The target is a sulfurtransferase TusA family protein from Bacillota: MSKKIDCLGDFCPIPLLKAEQEYKKIKNGEKFTIITDLSCATSNIRSAFKDEKCIIEDEEEMPGIWKITIKKL

The starting antibody Fv, with its heavy chain (HC) and light chain (LC) each numbered sequentially: VH: EVQLQQSGPELEKPGASVKISCKASGYTFTDYLMNWVKQSNGKSLEWIGNILIAEGILSYNQKFKGRATLTVDKSSSTAYMQLKSLTSEDSAVYYCARMATTESSLDYWGQGTTLTVSS VL: DIQMTQSPASLSASVGETVTITCRASKNIDDVLAWYQQKQGKSPQLLVYNANILGEGVPSRFSGSGSGTQFSLKINSLQPEDFGSYYCQHLFLFPLTFGGGTKLEIK

Folding the sequences together gives this model.
Amino acid sequence: MSKKIDCLGDFCPIPLLKAEQEYKKIKNGEKFTIITDLSCATSNIRSAFKDEKCIIEDEEEMPGIWKITIKKL
Amino acid sequence: EVQLQQSGPELEKPGASVKISCKASGYTFTDYLMNWVKQSNGKSLEWIGNILIAEGILSYNQKFKGRATLTVDKSSSTAYMQLKSLTSEDSAVYYCARMATTESSLDYWGQGTTLTVSS
Amino acid sequence: DIQMTQSPASLSASVGETVTITCRASKNIDDVLAWYQQKQGKSPQLLVYNANILGEGVPSRFSGSGSGTQFSLKINSLQPEDFGSYYCQHLFLFPLTFGGGTKLEIK
């Protein structure tokens, strides 16, 4: 149902690269989550997906660790 | 010592295909990405695409999508770029360049491969 | 695509001078910008990554600065080996585009 992609330690643009690959694989209504410690990843991903029909939610699960969930609509 | 050794110069006809190799040594090949860059007229640099080697994840510049194909052979630590349907506009120097997942840069470059497409 | 506008296109300077090269991004790229040096007939070499971090073995007379859309590379006390071409590149979004380059020539 939902896949988690570990991007801890990855710099830009690596979390985006992995997110774009997973987005191509999933079907409408499916989602996945990027786990990252890189502050630019959220803005980077939102910028890349701004014209896509998707919902992006981000949560700082703990100081310096973000979960970015992308649901394809 | 990190080294990226590219295959030698290529001379091709319009409509042909070419495959350029980039052999890596001095580091763990699968821990990195390999990028490919075109340099036209000794000045303009264009990013062609890259591959995250461990996972086989690809990204291409739209300008080259459908004509460029990036592959790797993990057993020989060699990356390849194939470019098909060549035109004179493809005459350029082509570089492979390594990228770490922990640094946003192309930190080591191959020596370049000159491609000449005869008009 | 994010466009990288680099200036000046060419620059003449003498050994011992200090020069600054600039790069502007058409959209915010945070600090995700690298600088490269290319000497004539050679492949590019990394100078700076993440806007202001020097690459391995790069002399301290090089420094990078900036964030967002405005970036600079400063070369203090030019040496003979610093003449050549300089390129910026963003690595924020795909495609990973380069600036048009700056040719630094001896005056």

All structures and binding outcomes here come from computation, and none is measured.

## HC 57, LC 91 and 92

HC Ile57 packs against the target's Leu17, Lys18 and Gln21, LC Leu91 grazes Cys12 and Pro13, and LC Phe92 rests on Asn44, hydrogen-bonding to it through its backbone. Which is predicted to bind more tightly, the starting design or a mutant with HC Ile57Ser, LC Leu91Glu and LC Phe92Leu?

The starting design, by far, so it remains the incumbent. The mutant has no reliable pose, but losing so much nonpolar surface is a plausible cause.

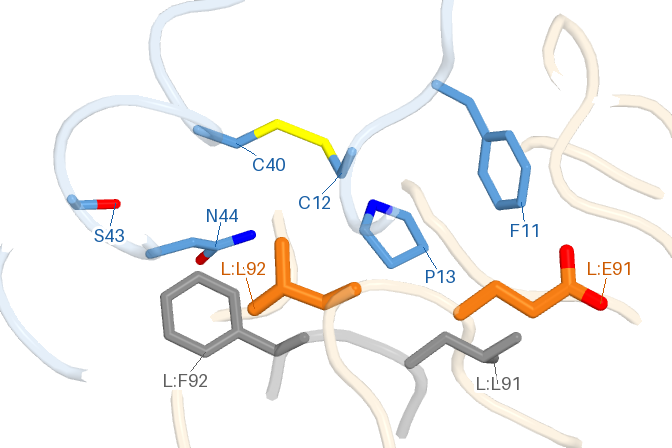
LC Phe92Leu and Leu91Glu near the target's Cys12, Pro13 and Asn44, with old side chains gray, new ones orange and target residues blue. Only one of the repeated predictions is pictured each time, with dashes for its possible hydrogen bonds; a bond that most other predictions lack is treated as absent in the text.

## HC 34, 56 and 106

What happens to predicted binding with HC Met34Ile, Gly56Asp and Leu106Phe, at positions that make no steady target contact?

It increases, and this mutant becomes the incumbent. The new residues also stay off the target, so contacts do not explain the gain.

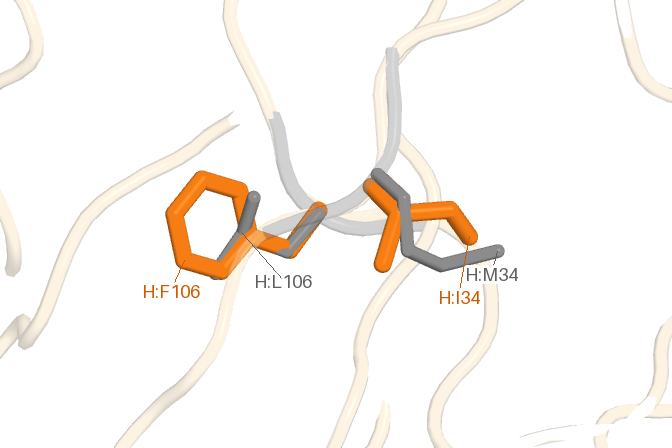
HC Met34Ile and Leu106Phe, with no target residue close enough to draw.

## HC 52 and 55, LC 32

HC Leu52 lies against the target's Leu17, HC Glu55 forms a salt bridge with Lys18, and LC Val32 packs on Cys12. What affinity change is expected from HC Leu52Thr, HC Glu55Gln and LC Val32Met?

A large decrease, with no dependable pose. Neutral glutamine cannot form the salt bridge, though either other swap may share the blame.

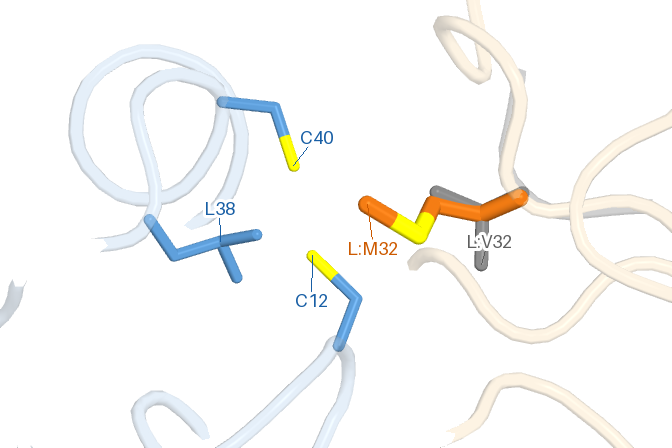
LC Val32Met, laid onto the earlier design's pose, near the target's Cys12, Leu38 and Cys40.

## HC 50, 55 and 103

Besides HC Glu55's bridge to the target's Lys18, HC Asn50 brushes Leu17 and HC Glu103 brushes Phe11. True or false: HC Asn50Ser, Glu55Tyr and Glu103Tyr weaken predicted binding?

True. HC Ser50 loses contact, HC Tyr103 still brushes Phe11, and HC Tyr55 packs on Lys18, probably a poor substitute for pairing with its charge.

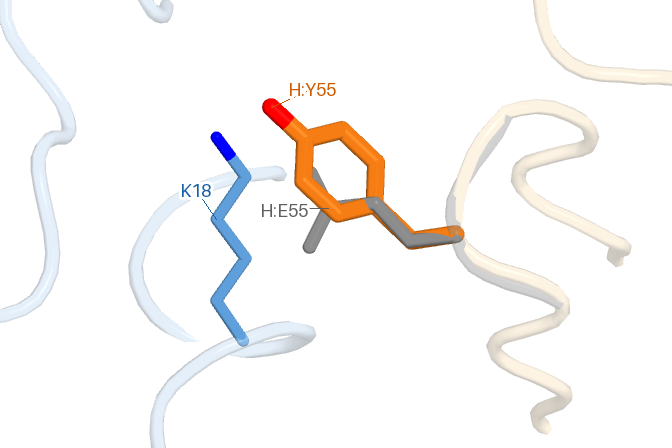
HC Glu55Tyr beside the target's Lys18.

## HC 59 and 99, LC 94

HC Ser59 skims the target's Leu17, HC Met99 packs on Pro13, and LC Phe94 covers Pro13, Leu16 and Leu17. Does the model favor the incumbent or a mutant with HC Ser59Asn, HC Met99Trp and LC Phe94Leu?

The incumbent, by a wide margin. The mutant's placement is uncertain; tryptophan may crowd Pro13 while leucine covers less of the hydrophobic patch.

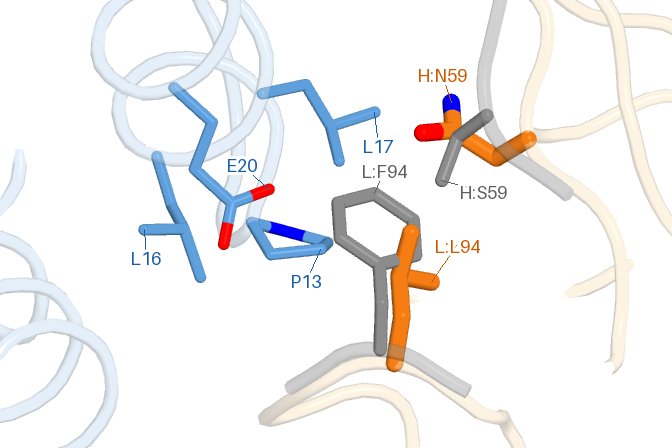
LC Phe94Leu and HC Ser59Asn near the target's Pro13, Leu16 and Leu17.

## LC 30, 92 and 93

LC Asp30 grazes the target's Cys40 and Ser43, LC Phe92 holds Asn44, and LC Leu93 packs on Ser47 and Ala48. How does predicted binding respond to LC Asp30Leu, Phe92Leu and Leu93Lys?

It drops sharply. LC Leu30 packs on Cys40, but LC Leu92 meets Asn44 without the hydrogen bond, LC Lys93 makes only glancing contacts, and LC Phe94 loses Leu16. The third LC binding loop seems to have loosened.

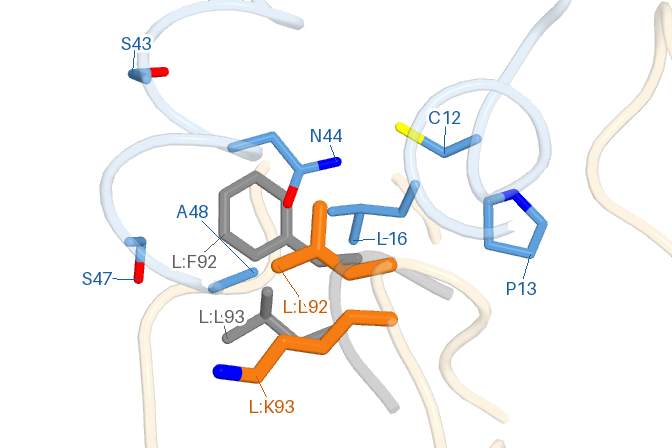
LC Phe92Leu and Leu93Lys near the target's Asn44, Ser47 and Ala48.

## HC 102 and 104, LC 92

HC Thr102 skims the target's Gly9 and Phe11, HC Ser104 hydrogen-bonds to the Cys12 backbone, and LC Phe92 bonds to Asn44. What should HC Thr102Val, HC Ser104Gly and LC Phe92Tyr do to computed affinity?

Lower it. HC Val102 packs on Gly9, LC Tyr92 moves to Cys12 and Cys40, and other residues gather on Phe11. Both hydrogen bonds vanish, however, along with some packing on Pro13, Leu17 and Ser47, which likely outweighs the gains.

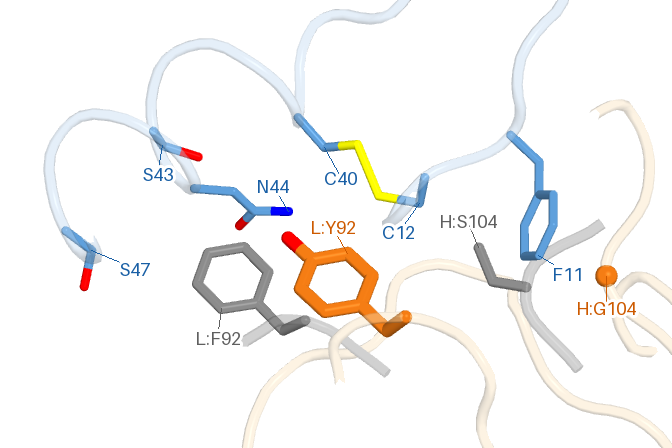
LC Phe92Tyr and HC Ser104Gly near the target's Phe11, Cys12, Cys40 and Asn44.

## HC 103, LC 29 and 31

HC Glu103 just reaches the target's Phe11, while LC Ile29 and Asp31 have no steady contact. Is it true that HC Glu103Arg, LC Ile29Val and LC Asp31Gly weaken predicted binding?

No, they strengthen it, making this mutant the incumbent. Contacts at these positions are unchanged and offer no explanation. Two acidic side chains are gone, so overall charge might matter.

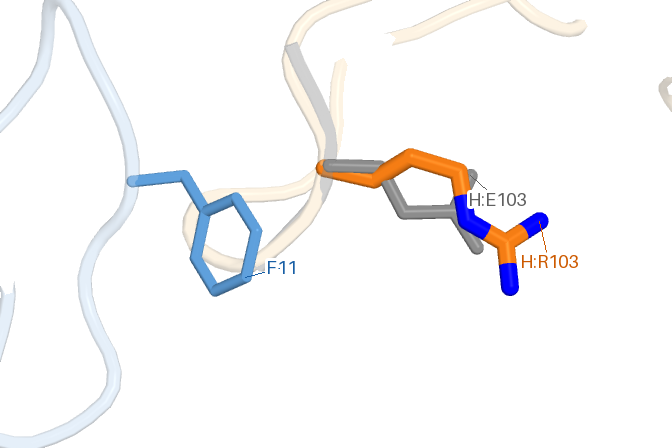
HC Glu103Arg beside the target's Phe11.

## HC 104, LC 91 and 92

HC Ser104 bonds to the target's Cys12 backbone, LC Leu91 brushes Cys12 and Pro13, and LC Phe92 holds Asn44. Which should bind more tightly in the model, the incumbent or a mutant with HC Ser104Asn, LC Leu91Phe and LC Phe92Ile?

The incumbent, by a long way. No trustworthy pose emerges, perhaps because two larger side chains crowd Cys12.

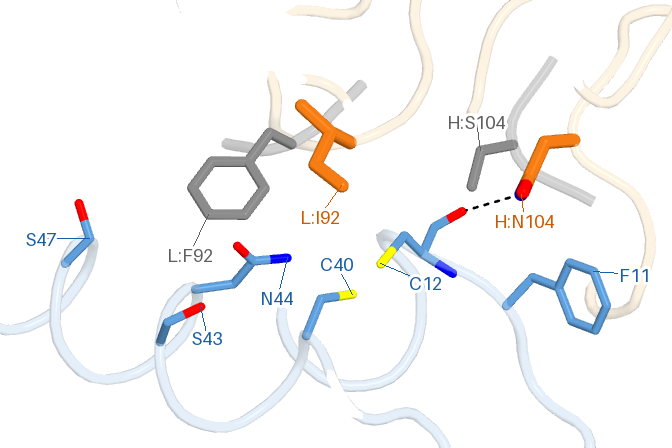
LC Phe92Ile and HC Ser104Asn near the target's Phe11, Cys12 and Asn44.

## HC 55 and 57, LC 94

HC Glu55 pairs with the target's Lys18, HC Ile57 spans Leu17, Lys18 and Gln21, and LC Phe94 covers Pro13, Leu16 and Leu17. What happens to predicted binding with HC Glu55Asp, HC Ile57Trp and LC Phe94Tyr?

It falls steeply. HC Asp55 keeps the charge but appears too short to reach Lys18, HC Trp57 loses Leu17, and LC Tyr94 loses Leu16. A new backbone hydrogen bond from HC Leu58 to Gln21 and packing of LC Leu96 on Pro13 do not compensate.

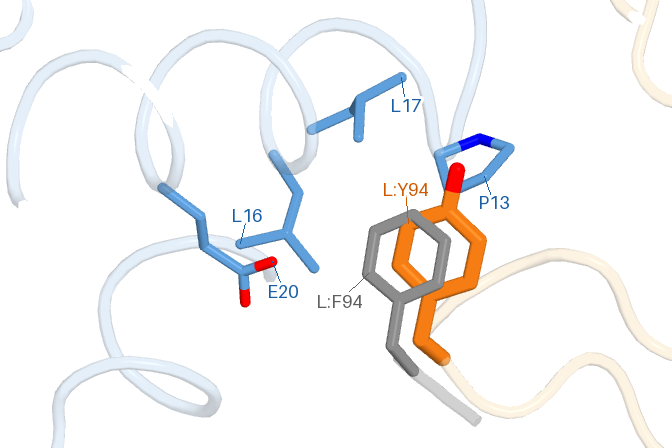
LC Phe94Tyr near the target's Pro13, Leu16 and Leu17.

## LC 93

LC Leu93 sits against the target's Ser47 and Ala48. What affinity change is expected from LC Leu93Tyr alone?

A decrease. Tyrosine only skims Leu16, Asn44 and Ser47, suggesting that a compact aliphatic side chain fits this helix surface better than a long ring.

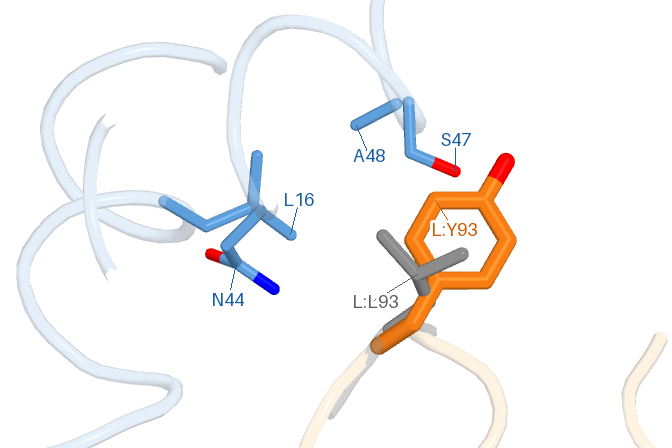
LC Leu93Tyr near the target's Leu16, Asn44, Ser47 and Ala48.

## HC 33 and 104, LC 92

HC Leu33 packs on the target's Ile14, while HC Ser104 and LC Phe92 bond to Cys12 and Asn44 respectively. True or false: HC Leu33Pro, HC Ser104Pro and LC Phe92Leu weaken predicted binding?

True, and greatly, leaving no credible pose. Proline lacks serine's hydroxyl and constrains the backbone, so two loops may be distorted.

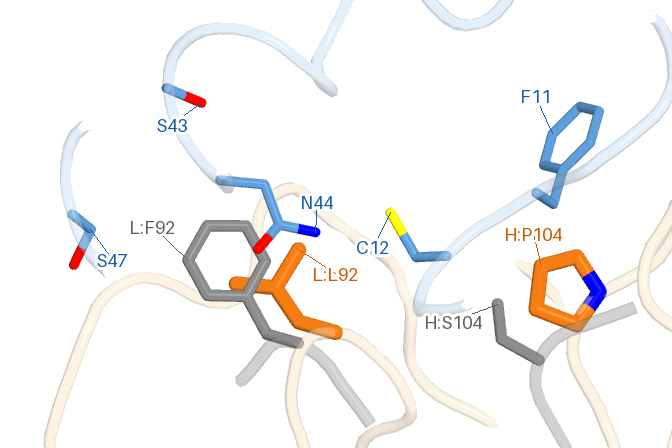
LC Phe92Leu and HC Ser104Pro near the target's Phe11, Cys12 and Asn44.

## HC 50 and 58, LC 92

HC Asn50 and Leu58 graze the target's Leu17, and LC Phe92 holds Asn44. Is tighter binding predicted for the incumbent or for a mutant with HC Asn50His, HC Leu58Tyr and LC Phe92Glu?

For the incumbent, by far. HC His50 packs on Leu17 and HC Tyr58 still grazes it, but LC Glu92 loses the hold on Asn44. HC Met99 and LC Leu93 also lose their packing. A charge probably suits this uncharged patch poorly.

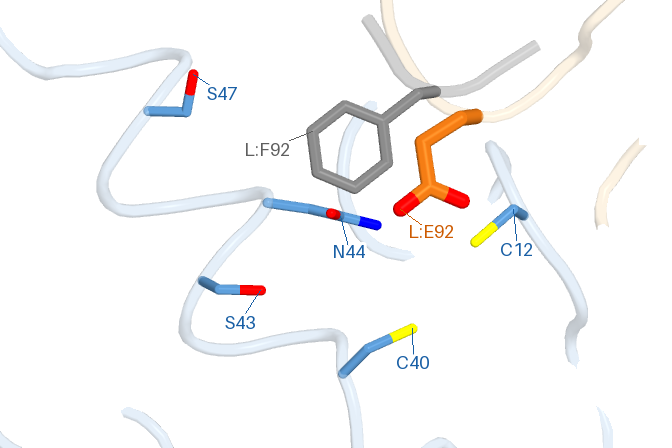
LC Phe92Glu near the target's Cys12, Cys40 and Asn44.

## HC 52 and 101, LC 30

HC Leu52 packs on the target's Leu17, HC Thr101 rests on Ile14 and bonds backbone to backbone with Phe11, and LC Asp30 skims Cys40 and Ser43. How does modelled binding respond to HC Leu52Met, HC Thr101Ala and LC Asp30Leu?

It weakens. HC Met52 adds Ile14 and Lys18, HC Ala101 keeps threonine's contacts, and LC Leu30 packs on Cys40, so the contacts leave the loss unexplained.

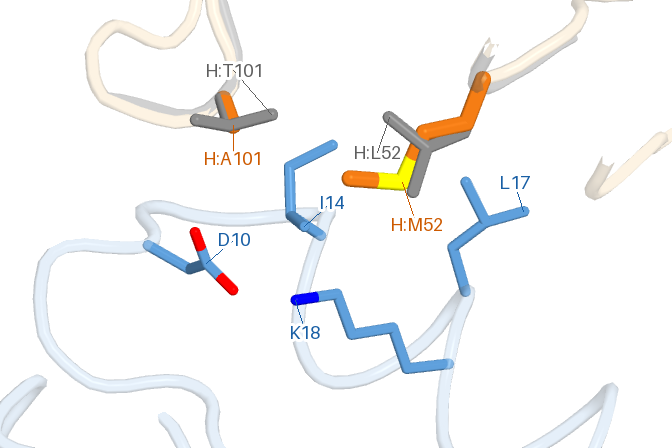
HC Thr101Ala and Leu52Met near the target's Ile14, Leu17 and Lys18.

## HC 104

HC Ser104 hydrogen-bonds to the target's Cys12 backbone. What affinity change is expected from HC Ser104Asn by itself?

A large decrease. Asparagine merely brushes Phe11 and Cys12, and HC Met99 comes off Pro13. The bond seems to need a small hydroxyl, and this swap could alone account for the earlier loss in the mutant containing it.

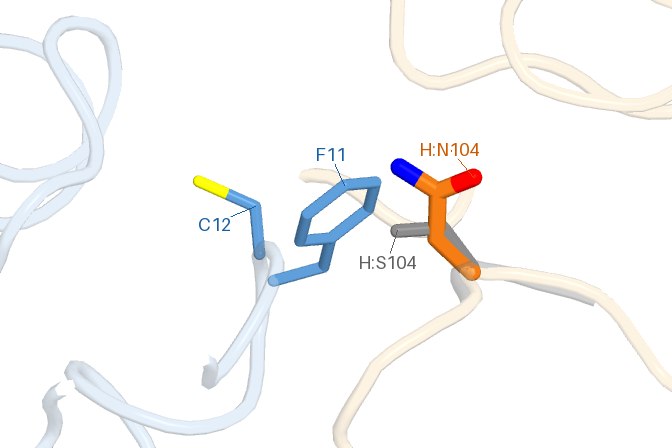
HC Ser104Asn beside the target's Phe11 and Cys12.

## LC 91, 93 and 96

LC Leu91 grazes the target's Cys12 and Pro13, LC Leu93 packs on Ser47 and Ala48, and LC Leu96 skims Pro13. Is it true that LC Leu91Glu, Leu93Gly and Leu96Ile lower predicted affinity?

Yes. LC Glu91 keeps its light contacts, LC Ile96 loses touch, and HC Ser104 gains packing on Phe11. LC Gly93 has no side chain to cover Ser47 and Ala48, a likely contributor.

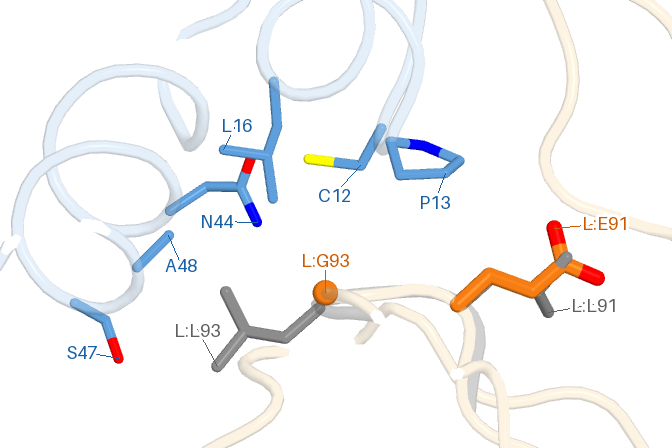
LC Leu93Gly and Leu91Glu near the target's Cys12, Pro13, Ser47 and Ala48.

## HC 104, LC 50 and 94

HC Ser104 bonds to the target's Cys12, LC Asn50 brushes Phe11, and LC Phe94 covers Pro13, Leu16 and Leu17. Does the model prefer the incumbent or a mutant with HC Ser104Tyr, LC Asn50Ser and LC Phe94Ile?

The incumbent, strongly. The mutant cannot be placed with confidence. Tyrosine is probably too bulky for serine's spot, and isoleucine may underfill the patch.

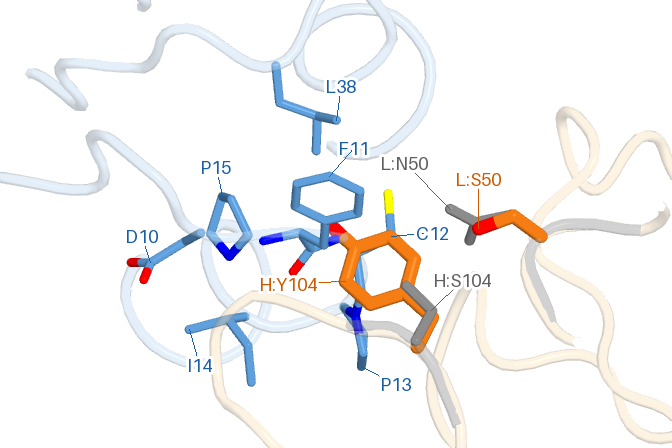
HC Ser104Tyr and LC Asn50Ser, laid onto the earlier design's pose, near the target's Phe11, Cys12 and Pro13.

## LC 92

LC Phe92 packs on the target's Asn44 and hydrogen-bonds to it through its backbone. What happens to predicted binding with LC Phe92Trp alone?

It increases, and this mutant becomes the incumbent. Tryptophan keeps both interactions and adds packing on Cys12, Cys40 and Ser43. Its broader ring apparently reaches the cysteines without giving up Asn44, which tyrosine did not manage in its mutant.

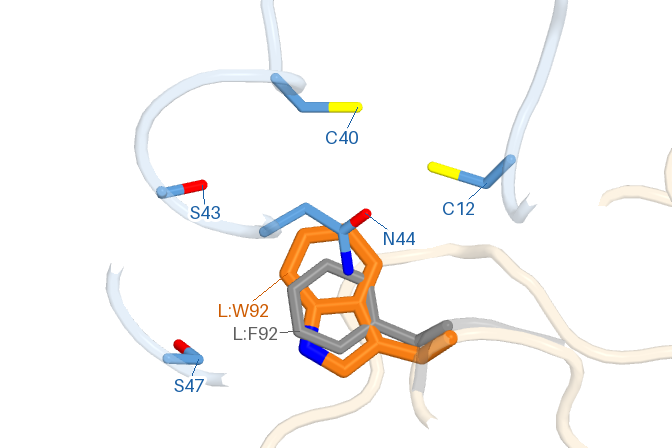
LC Phe92Trp near the target's Cys12, Cys40, Ser43 and Asn44.

## What the target wants

The best design carries HC Met34Ile, Gly56Asp, Glu103Arg and Leu106Phe with LC Ile29Val, Asp31Gly and Phe92Trp. It has a confidently modelled interface and is predicted to bind far better than the start: VH: EVQLQQSGPELEKPGASVKISCKASGYTFTDYLINWVKQSNGKSLEWIGNILIAEDILSYNQKFKGRATLTVDKSSSTAYMQLKSLTSEDSAVYYCARMATTRSSFDYWGQGTTLTVSS VL: DIQMTQSPASLSASVGETVTITCRASKNVDGVLAWYQQKQGKSPQLLVYNANILGEGVPSRFSGSGSGTQFSLKINSLQPEDFGSYYCQHLWLFPLTFGGGTKLEIK

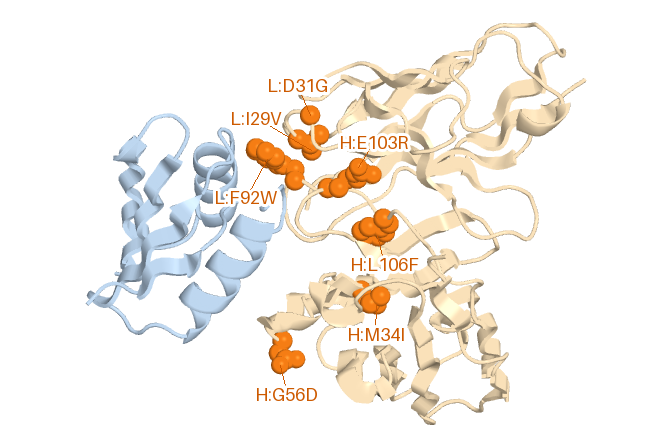
The final complex, with the target pale blue, the binder pale orange and side chains that differ from the start as orange spheres.

The predictions favor serine at HC 104 for the target's Cys12 backbone, leucine at LC 93 for Ser47 and Ala48, and tryptophan at LC 92 for Asn44 and the cysteines. Single swaps support each of these choices.

Combined swaps suggest, less firmly, keeping glutamate at HC 55 for the target's Lys18 and phenylalanine at LC 94 for Pro13, Leu16 and Leu17. Nonpolar side chains at HC 33, 52, 57 and 99 and LC 32 cover the stretch from Cys12 to Gln21, while the HC 101 backbone bonds to Phe11.

The predictions argue against bulk at HC 104, a shortened or neutral residue at HC 55, aliphatic or acidic residues at LC 92, and trading hydrogen bonds for extra packing. Positions with little or no contact can also help, though those gains come in groups and cannot be credited to any one swap.